The binder covered a patch of short strands and loops near the C-terminal end of the target, a leucine-rich repeat-containing N-terminal plant-type domain-containing protein from Mesangiospermae. The sequence shown may be one domain of it.

Target sequence: MTMRGAKAALCFMAFLWSWTYGNGLLSPKGVNFEVQALMDIKESLVDPHGVLDNWDDDSVDPCSWTMVTCSPESLVIGLGTPSQSLSGTLSPSIGNLTNLQIVLLQNNNITGAIPRDIERLSKLHTLDISNNFFTGEFPPLLAT

Starting minibinder, 64 residues: QSPLDMIPPMDTEEELEEGEKELEAILRERGYSEREIHLTLVRLEWRYAQRVGKKFKKKIILNQ

Here is the predicted structure of the unmutated complex.
């Protein structure tokens, strides 16, 4: 296989992977883009109750996952389950869930900063992070 | 001057409540929208919570 043939084969394989993955957006790793963002969120959290245990990067979409609500088009529109004793930090990858409308994470033990990436969520209308241990600057451009 | 700079530092929840009511009244008198007032009050409570080491208590409504 020549160098040109290898590049063409790689592009074709990437196209097929993009075409064969459900309704979700595919990430560079060949998985649903929202699945990838949610797995990043899972990795940053500490989950003593195991509420995220059914989050699995082999999934076609995350619409059956605990804490995840999808639109009829299988896009993530809701994230959260309050009062689960979640700790750790909130991943900046939340900013990649561009269809989010509602985030409910109140009454947990989450620490660190509110990621400024949340400023990219143009459809977000409700954010409840109350009764946690978030610190640092409030995102200056949120809802501006 | 930022509207938040009009409210002096607050060290108690009673002072926070008084500061919020004062700031809200000023913003309404100046014709700010309900959304702008809410978000300004969110930022005031955030500053208070960070200053006194307490939990932030507000739900944040971004539209509607």
């Amino acid at each position: 296989m020549t160098m040109r043939g290898a590049k063409a084969a790689l592009c074709f394989m990437a196209f097929l992977w993009s075409w064969t993955y459900g309704n979700g957006l595919l990430s560079p790793k060949g998985v649903n883009f929202e699945v990838q963002a949610l797995m990043d969120i899972k990795e940053s959290l500490v989950d003593p109750h195991g509420v995220l245990d059914n989050w699995d990067d082999d999934s076609v979409d995350p619409c059956s996952w605990t804490m995840v609500t999808c639109s009829p088009e299988s896009l993530v529109i809701g994230l959260g389950t309050p009062s689960q004793s979640l700790s750790g930090t909130l991943s900046p990858s939340i900013g990649n869930l561009t269809n989010l409308q509602i985030v409910l994470l109140q009454n947990n033990n989450i620490t660190g900063a509110i990621p400024r990436d949340i400023e990219r969520l143009s459809k977000l209308h409700t954010l409840d992070i109350s009764n946690n241990f978030f610190t640092g600057e409030f995102p200056p451009l949120l809802a501006t | 001057q930022s509207p938040l700079d009009m409210i002096p530092p607050m060290d108690t929840e009673e002072e926070l409540e008084e500061g919020e009511k004062e700031l809200e009244a000023i913003l309404r008198e100046r014709g700010y929208s309900e959304r702008e007032i809410h978000l300004t009050l969110v930022r005031l409570e955030w500053r208070y919570a960070q200053r006194v080491g307490k939990k932030f208590k507000k739900k944040i409504i971004l539209n509607q």

The binder's second helix lay against the target's Phe134 to Ala143, and its C-terminal loop ran alongside Leu124 to Phe133. Throughout, residues numbered above 100 belong to the target and the rest to the binder. All structures and effects on binding were computed from predicted interfaces, not measured.

## Step 1: positions 60 and 62

Leucine in place of Ile60, with phenylalanine in place of Leu62, was computed to be strongly unfavorable relative to the starting design. Both positions kept their packing partners and their backbone hydrogen bonds to the target's Leu127 and His125, while Lys59 lost contact with Thr126. So small a change hardly explained the penalty, and neither edit could be singled out.

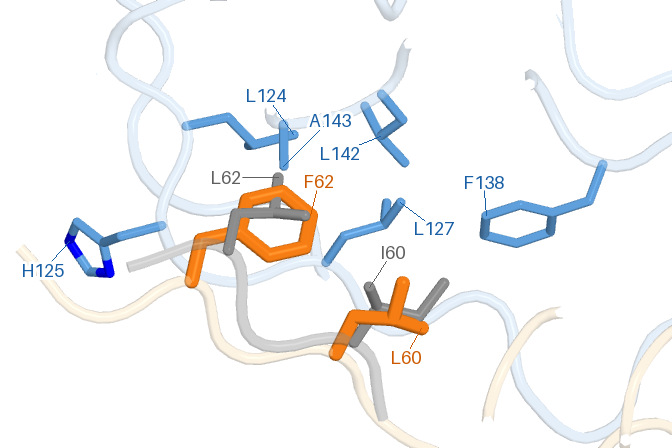
Leucine in place of Ile60 and phenylalanine in place of Leu62 (old side chains gray, new orange), with target residues including His125, Leu127 and Phe138 in blue. Only one of the repeated predictions is pictured each time, with dashes for its possible hydrogen bonds; the discussion ignores those that don't recur across predictions.

## Step 2: position 35

With glutamine in place of Arg35, the design was expected to be a stronger binder and became the current lead. This helix position gave up a hydrogen bond to the backbone of the target's Ala143, which glutamine only grazed. Meanwhile, the binder's Gln64 gained hydrogen bonds to the backbones of Leu121 and Leu124 and contact with Ser122, so the benefit may have been indirect.

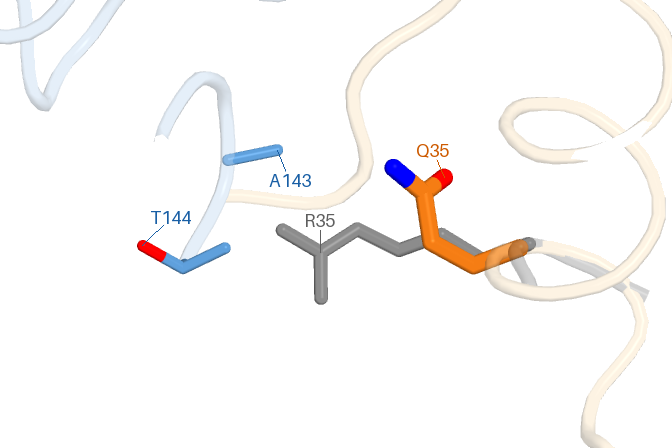
Glutamine in place of Arg35, with the target's Ala143 and Thr144.

## Step 3: position 61

Alanine in place of Ile61 was computed to be unfavorable and was dropped. Isoleucine had brushed the target's His125 and Thr126, whereas alanine reached only His125, and Gln64 lost several contacts. A larger side chain here may have helped steady the end of the loop.

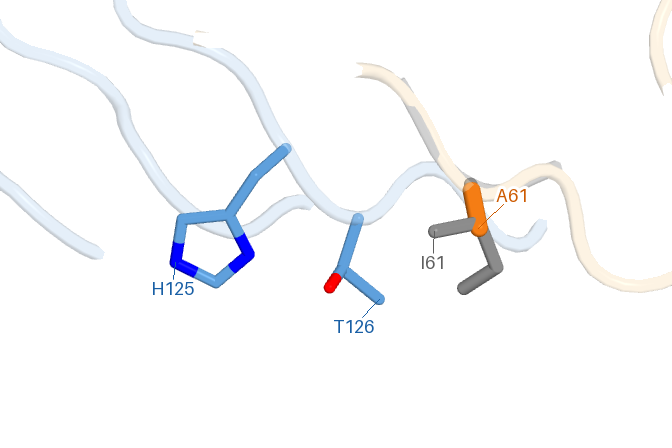
Alanine in place of Ile61, beside the target's His125 and Thr126.

## Step 4: positions 16 and 64

Phenylalanine in place of Leu16 and leucine in place of Gln64 were together computed to be favorable, and both joined the current lead. Position 16, in the first helix, had no lasting target contact before or after, and Leu64 gave up those of the glutamine. However, Lys57 now rested against the target's Asn131, and Asn63 against His125. The loop may have settled better, though neither edit could be credited alone.

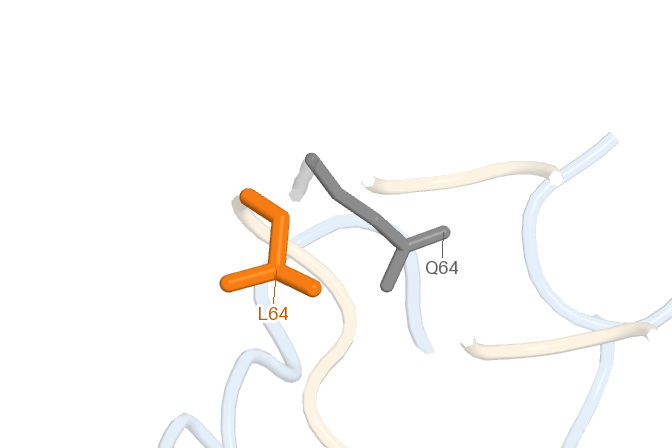
Leucine in place of Gln64, with the earlier binder overlaid on the new pose and no target residue near enough to draw.

## Step 5: position 58

Leucine in place of Lys58 was expected to give a weaker binder than the current lead. Both side chains only skimmed the target's Asp128 and Ser130, so the contacts offered no explanation. Losing a positive charge near the acidic Asp128 was one possible cause.

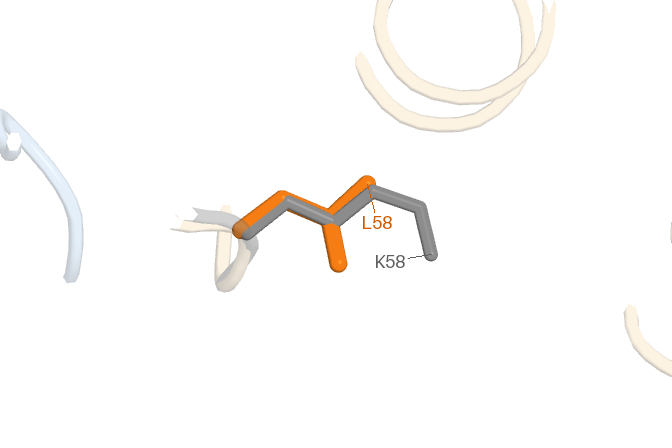
Leucine in place of Lys58, with no target residue near enough to draw.

## Step 6: positions 50 and 58

Tyrosine in place of Gln50, combined with proline in place of Lys58, was computed to be highly unfavorable. Tyrosine still touched the target's Thr135 but lacked glutamine's hydrogen bonds to the backbones of Phe134 and Gly136. Proline, which removes a charge and restricts the backbone, lost the faint contact with Asp128. Either edit could have been responsible.

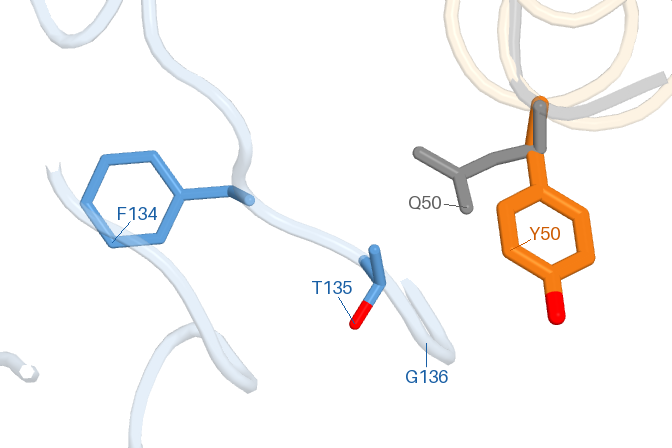
Tyrosine in place of Gln50, with the target's Phe134, Thr135 and Gly136.

## Step 7: position 61

Leucine in place of Ile61 left predicted binding essentially unchanged, and the current lead stood. Leucine made the same glancing contacts with the target's His125 and Thr126, suggesting that side-chain branching mattered little here.

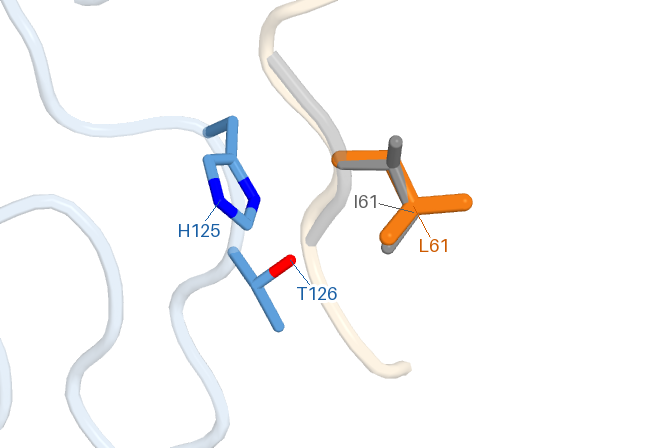
Leucine in place of Ile61, beside the target's His125 and Thr126.

## Step 8: position 61

Valine in place of Ile61 was computed to be neutral and was not adopted. Like alanine, it grazed the target's His125 and lost Thr126, so that loss alone could not explain alanine's penalty. An aliphatic side chain of at least valine's size appeared sufficient.

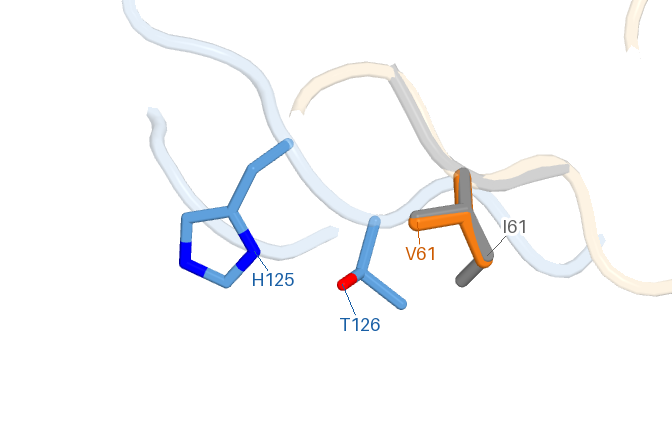
Valine in place of Ile61, beside the target's His125 and Thr126.

## Step 9: positions 39 and 60

A design with valine in place of Leu39 and arginine in place of Ile60 was expected to be a far weaker binder. It could not be placed reliably on the target. Leu39 had only brushed Leu142 and Ala143, whereas Ile60 had nestled against Leu127 and Phe138. Forcing a charge between those hydrophobic target residues seemed the likelier problem, although it was not tested alone.

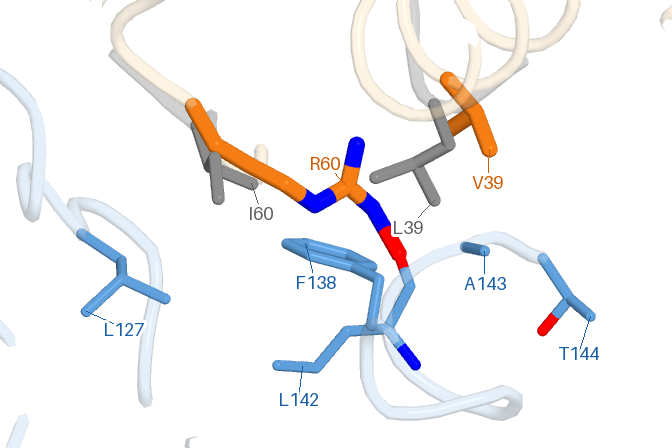
Valine in place of Leu39 and arginine in place of Ile60, with target residues including Leu127, Phe138 and Leu142.

## Step 10: position 55

Serine in place of Lys55 made no appreciable difference to computed binding, so lysine stayed. In the binder's loop, lysine had lain against the target's Asn131 and Phe133. The shorter serine lost Phe133 but added a hydrogen bond to Asn131, perhaps an even trade.

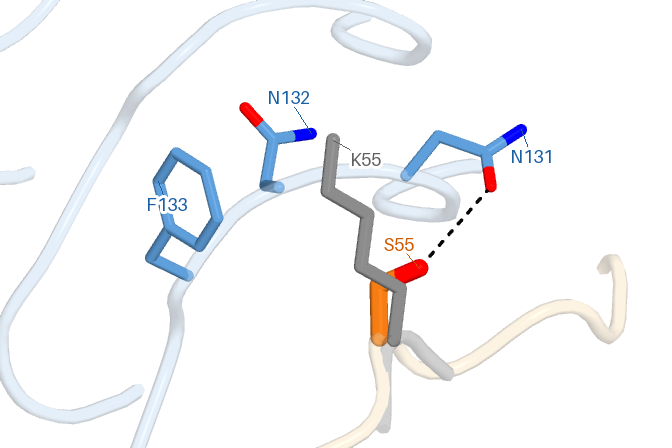
Serine in place of Lys55, with the target's Asn131, Asn132 and Phe133.

## Step 11: positions 50 and 62

Aspartate in place of Gln50 and serine in place of Leu62 were computed to be severely unfavorable as a pair, and no dependable bound arrangement emerged. In the current lead, Gln50 hydrogen-bonded to the target's backbone, while Leu62 sat against Leu124, His125 and Leu142. The edits thus put both a polar contact and a hydrophobic one at risk.

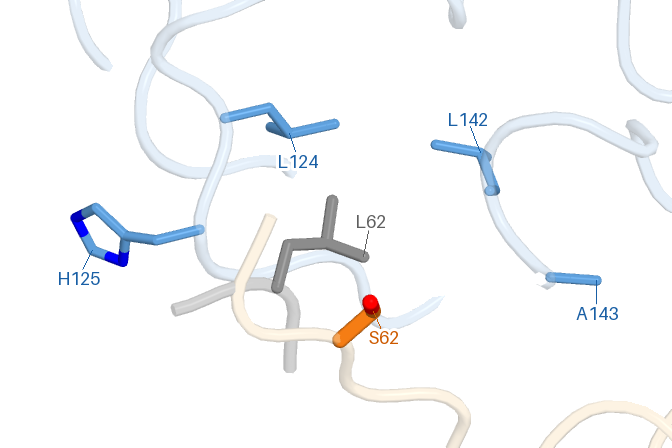
Serine in place of Leu62, with the target's Leu124, His125, Leu142 and Ala143.

## Step 12: positions 55 and 62

With glutamine in place of Lys55 and threonine in place of Leu62, a much weaker binder was expected. Glutamine kept lysine's partners and added a hydrogen bond to the backbone of the target's Asn132. Threonine kept the backbone pairing with His125, bonded to Leu124's backbone and touched Ala143, but lost leucine's packing against Leu124, His125 and Leu142. Arg43, Trp46 and Lys57 also lost contacts. The new hydrogen bonds apparently could not make up for lost packing.

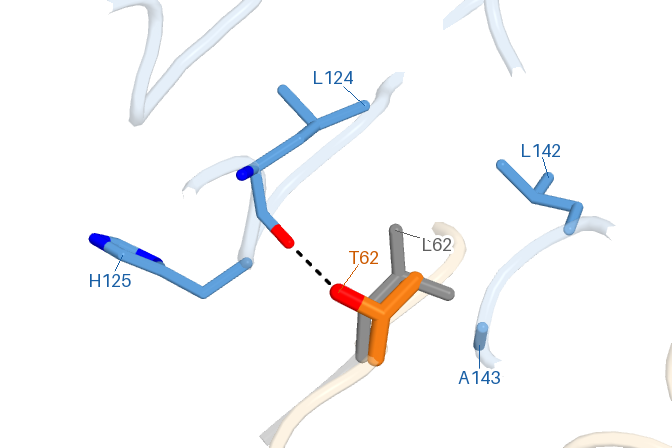
Threonine in place of Leu62, with the target's Leu124, His125, Leu142 and Ala143.

## Step 13: position 50

Aspartate in place of Gln50, on its own, was computed to be neutral and was not kept. The shorter side chain lost the hydrogen bonds to the target's Phe134 and Gly136 and the contact with Thr135. Those interactions therefore seemed dispensable, which pointed to serine at position 62 as the main liability in step 11.

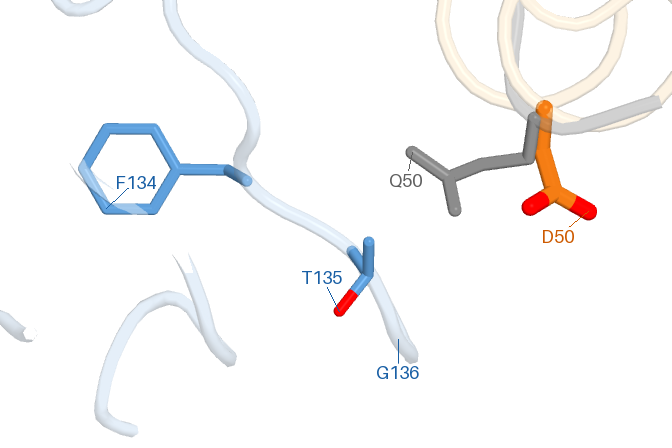
Aspartate in place of Gln50, with the target's Phe134, Thr135 and Gly136.

## Step 14: positions 56 and 62

Alanine in place of Phe56, together with serine in place of Leu62, was expected to yield a far weaker binder. Its position on the target was too uncertain to read contacts from. Phe56 had bonded to the target's Asn131 through its backbone, as alanine could in principle do. Suspicion again fell on the small, polar residue at 62, though a cost from removing the ring was not excluded.

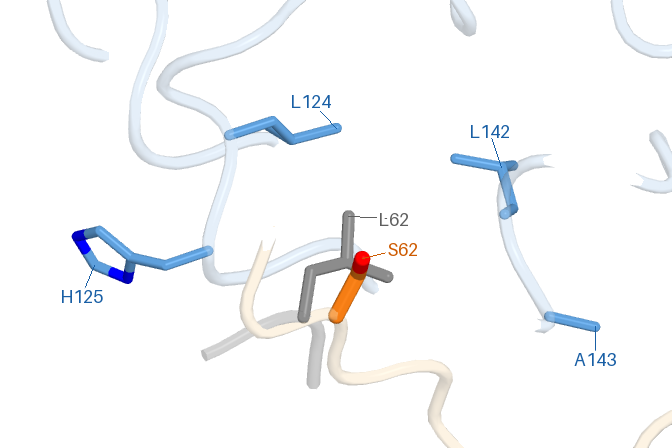
Serine in place of Leu62, shown with the target's Leu124, His125, Leu142 and Ala143.

## Step 15: position 39

Tryptophan in place of Leu39 was computed to be unfavorable. Where leucine had scarcely reached the target, the large ring pressed against Phe138, Leu142 and Ala143. But Arg43, one helical turn away, lost its contact with Phe138 and its hydrogen bonds to the backbones of Pro139 and Pro140. The added bulk probably displaced a more useful neighbor.

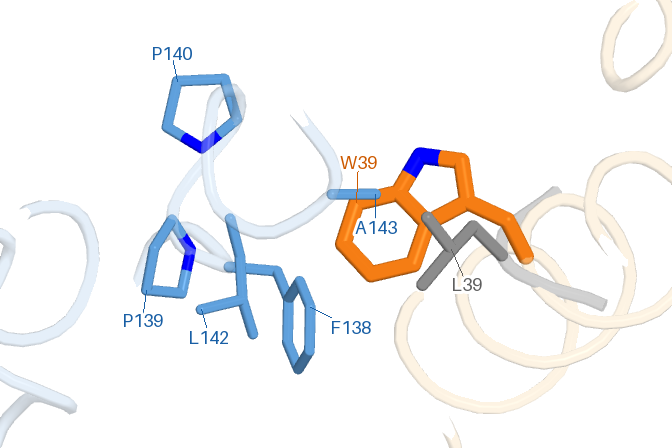
Tryptophan in place of Leu39, with the target's Phe138, Pro139, Pro140, Leu142 and Ala143.

## Step 16: position 62

Tyrosine in place of Leu62 was expected to make the design a weaker binder. It retained the contacts with the target's Leu124 and His125 but exchanged Leu142 for Leu141, and Arg43 lost its hydrogen bonds to Pro139 and Pro140. Fitting the longer, hydroxyl-bearing ring may have shifted the binder against this target loop.

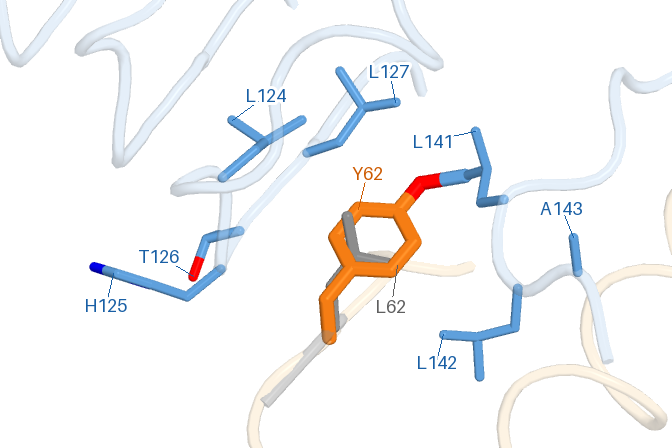
Tyrosine in place of Leu62, with target residues including Leu124, His125, Leu141 and Leu142.

## Step 17: positions 39 and 62

Asparagine in place of Leu39 with phenylalanine in place of Leu62 was computed to be about level with the current lead, which was retained. Asparagine formed a hydrogen bond to the backbone of the target's Ala143. Phenylalanine kept leucine's partners and added Thr126, Leu127 and Ala143, while Arg43 preserved its bonds. This hinted that leucine at position 60 caused the penalty in step 1, although the backgrounds differed and asparagine might have offset a cost here.

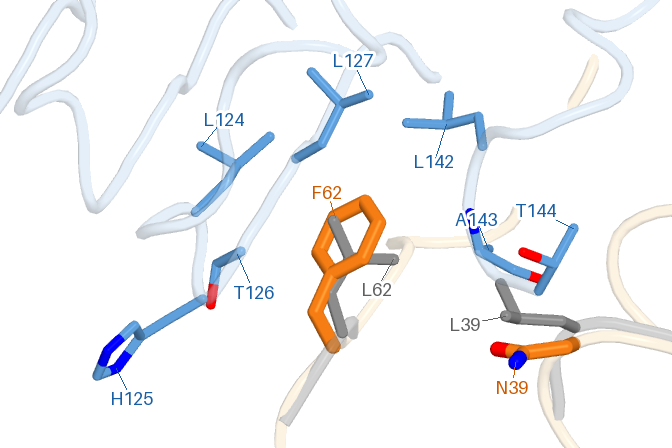
Asparagine in place of Leu39 and phenylalanine in place of Leu62, with target residues including Leu124, Leu127, Leu142 and Ala143.

## The resulting design

The best design came from step 4 and was expected to be a stronger binder than the start, with a confidently predicted interface. It carried phenylalanine in place of Leu16, glutamine in place of Arg35 and leucine in place of Gln64.

Final sequence: QSPLDMIPPMDTEEEFEEGEKELEAILRERGYSEQEIHLTLVRLEWRYAQRVGKKFKKKIILNL

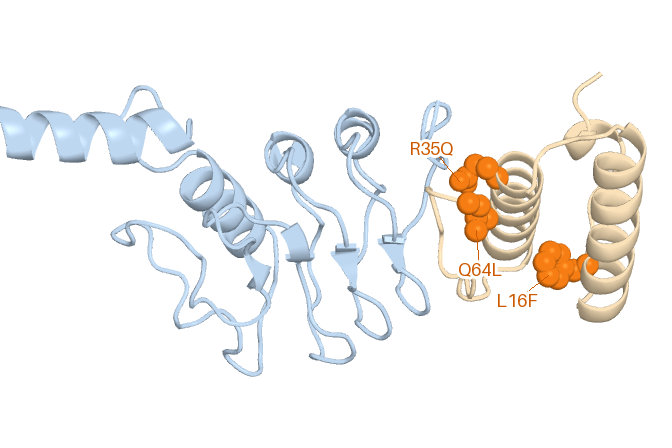
The final complex, with the target pale blue, the binder pale orange and side chains that differ from the start as orange spheres.

The predictions favored a binder loop that paired its backbone with the target's His125, Leu127 and Asn131 and supplied two hydrophobic anchors: Ile60 against Leu127 and Phe138, and Leu62 against Leu124, His125 and Leu142. Phenylalanine was tolerated at 62 in one combination. On the helix, Val42, Arg43 and Trp46 gathered around the target's Phe138, with the latter two also bonding to its backbone. These three were never edited, so their importance was inferred from contacts.

Position 61 suited a medium-sized aliphatic residue, and position 58 did best with lysine, while 50 accepted aspartate and 55 serine. The predicted gains came from edits outside the central contacts. The predictions argued against serine, threonine or tyrosine at 62, alanine at 61, bulk at 39 that disturbed Arg43 and, on the evidence of paired edits only, replacing Ile60.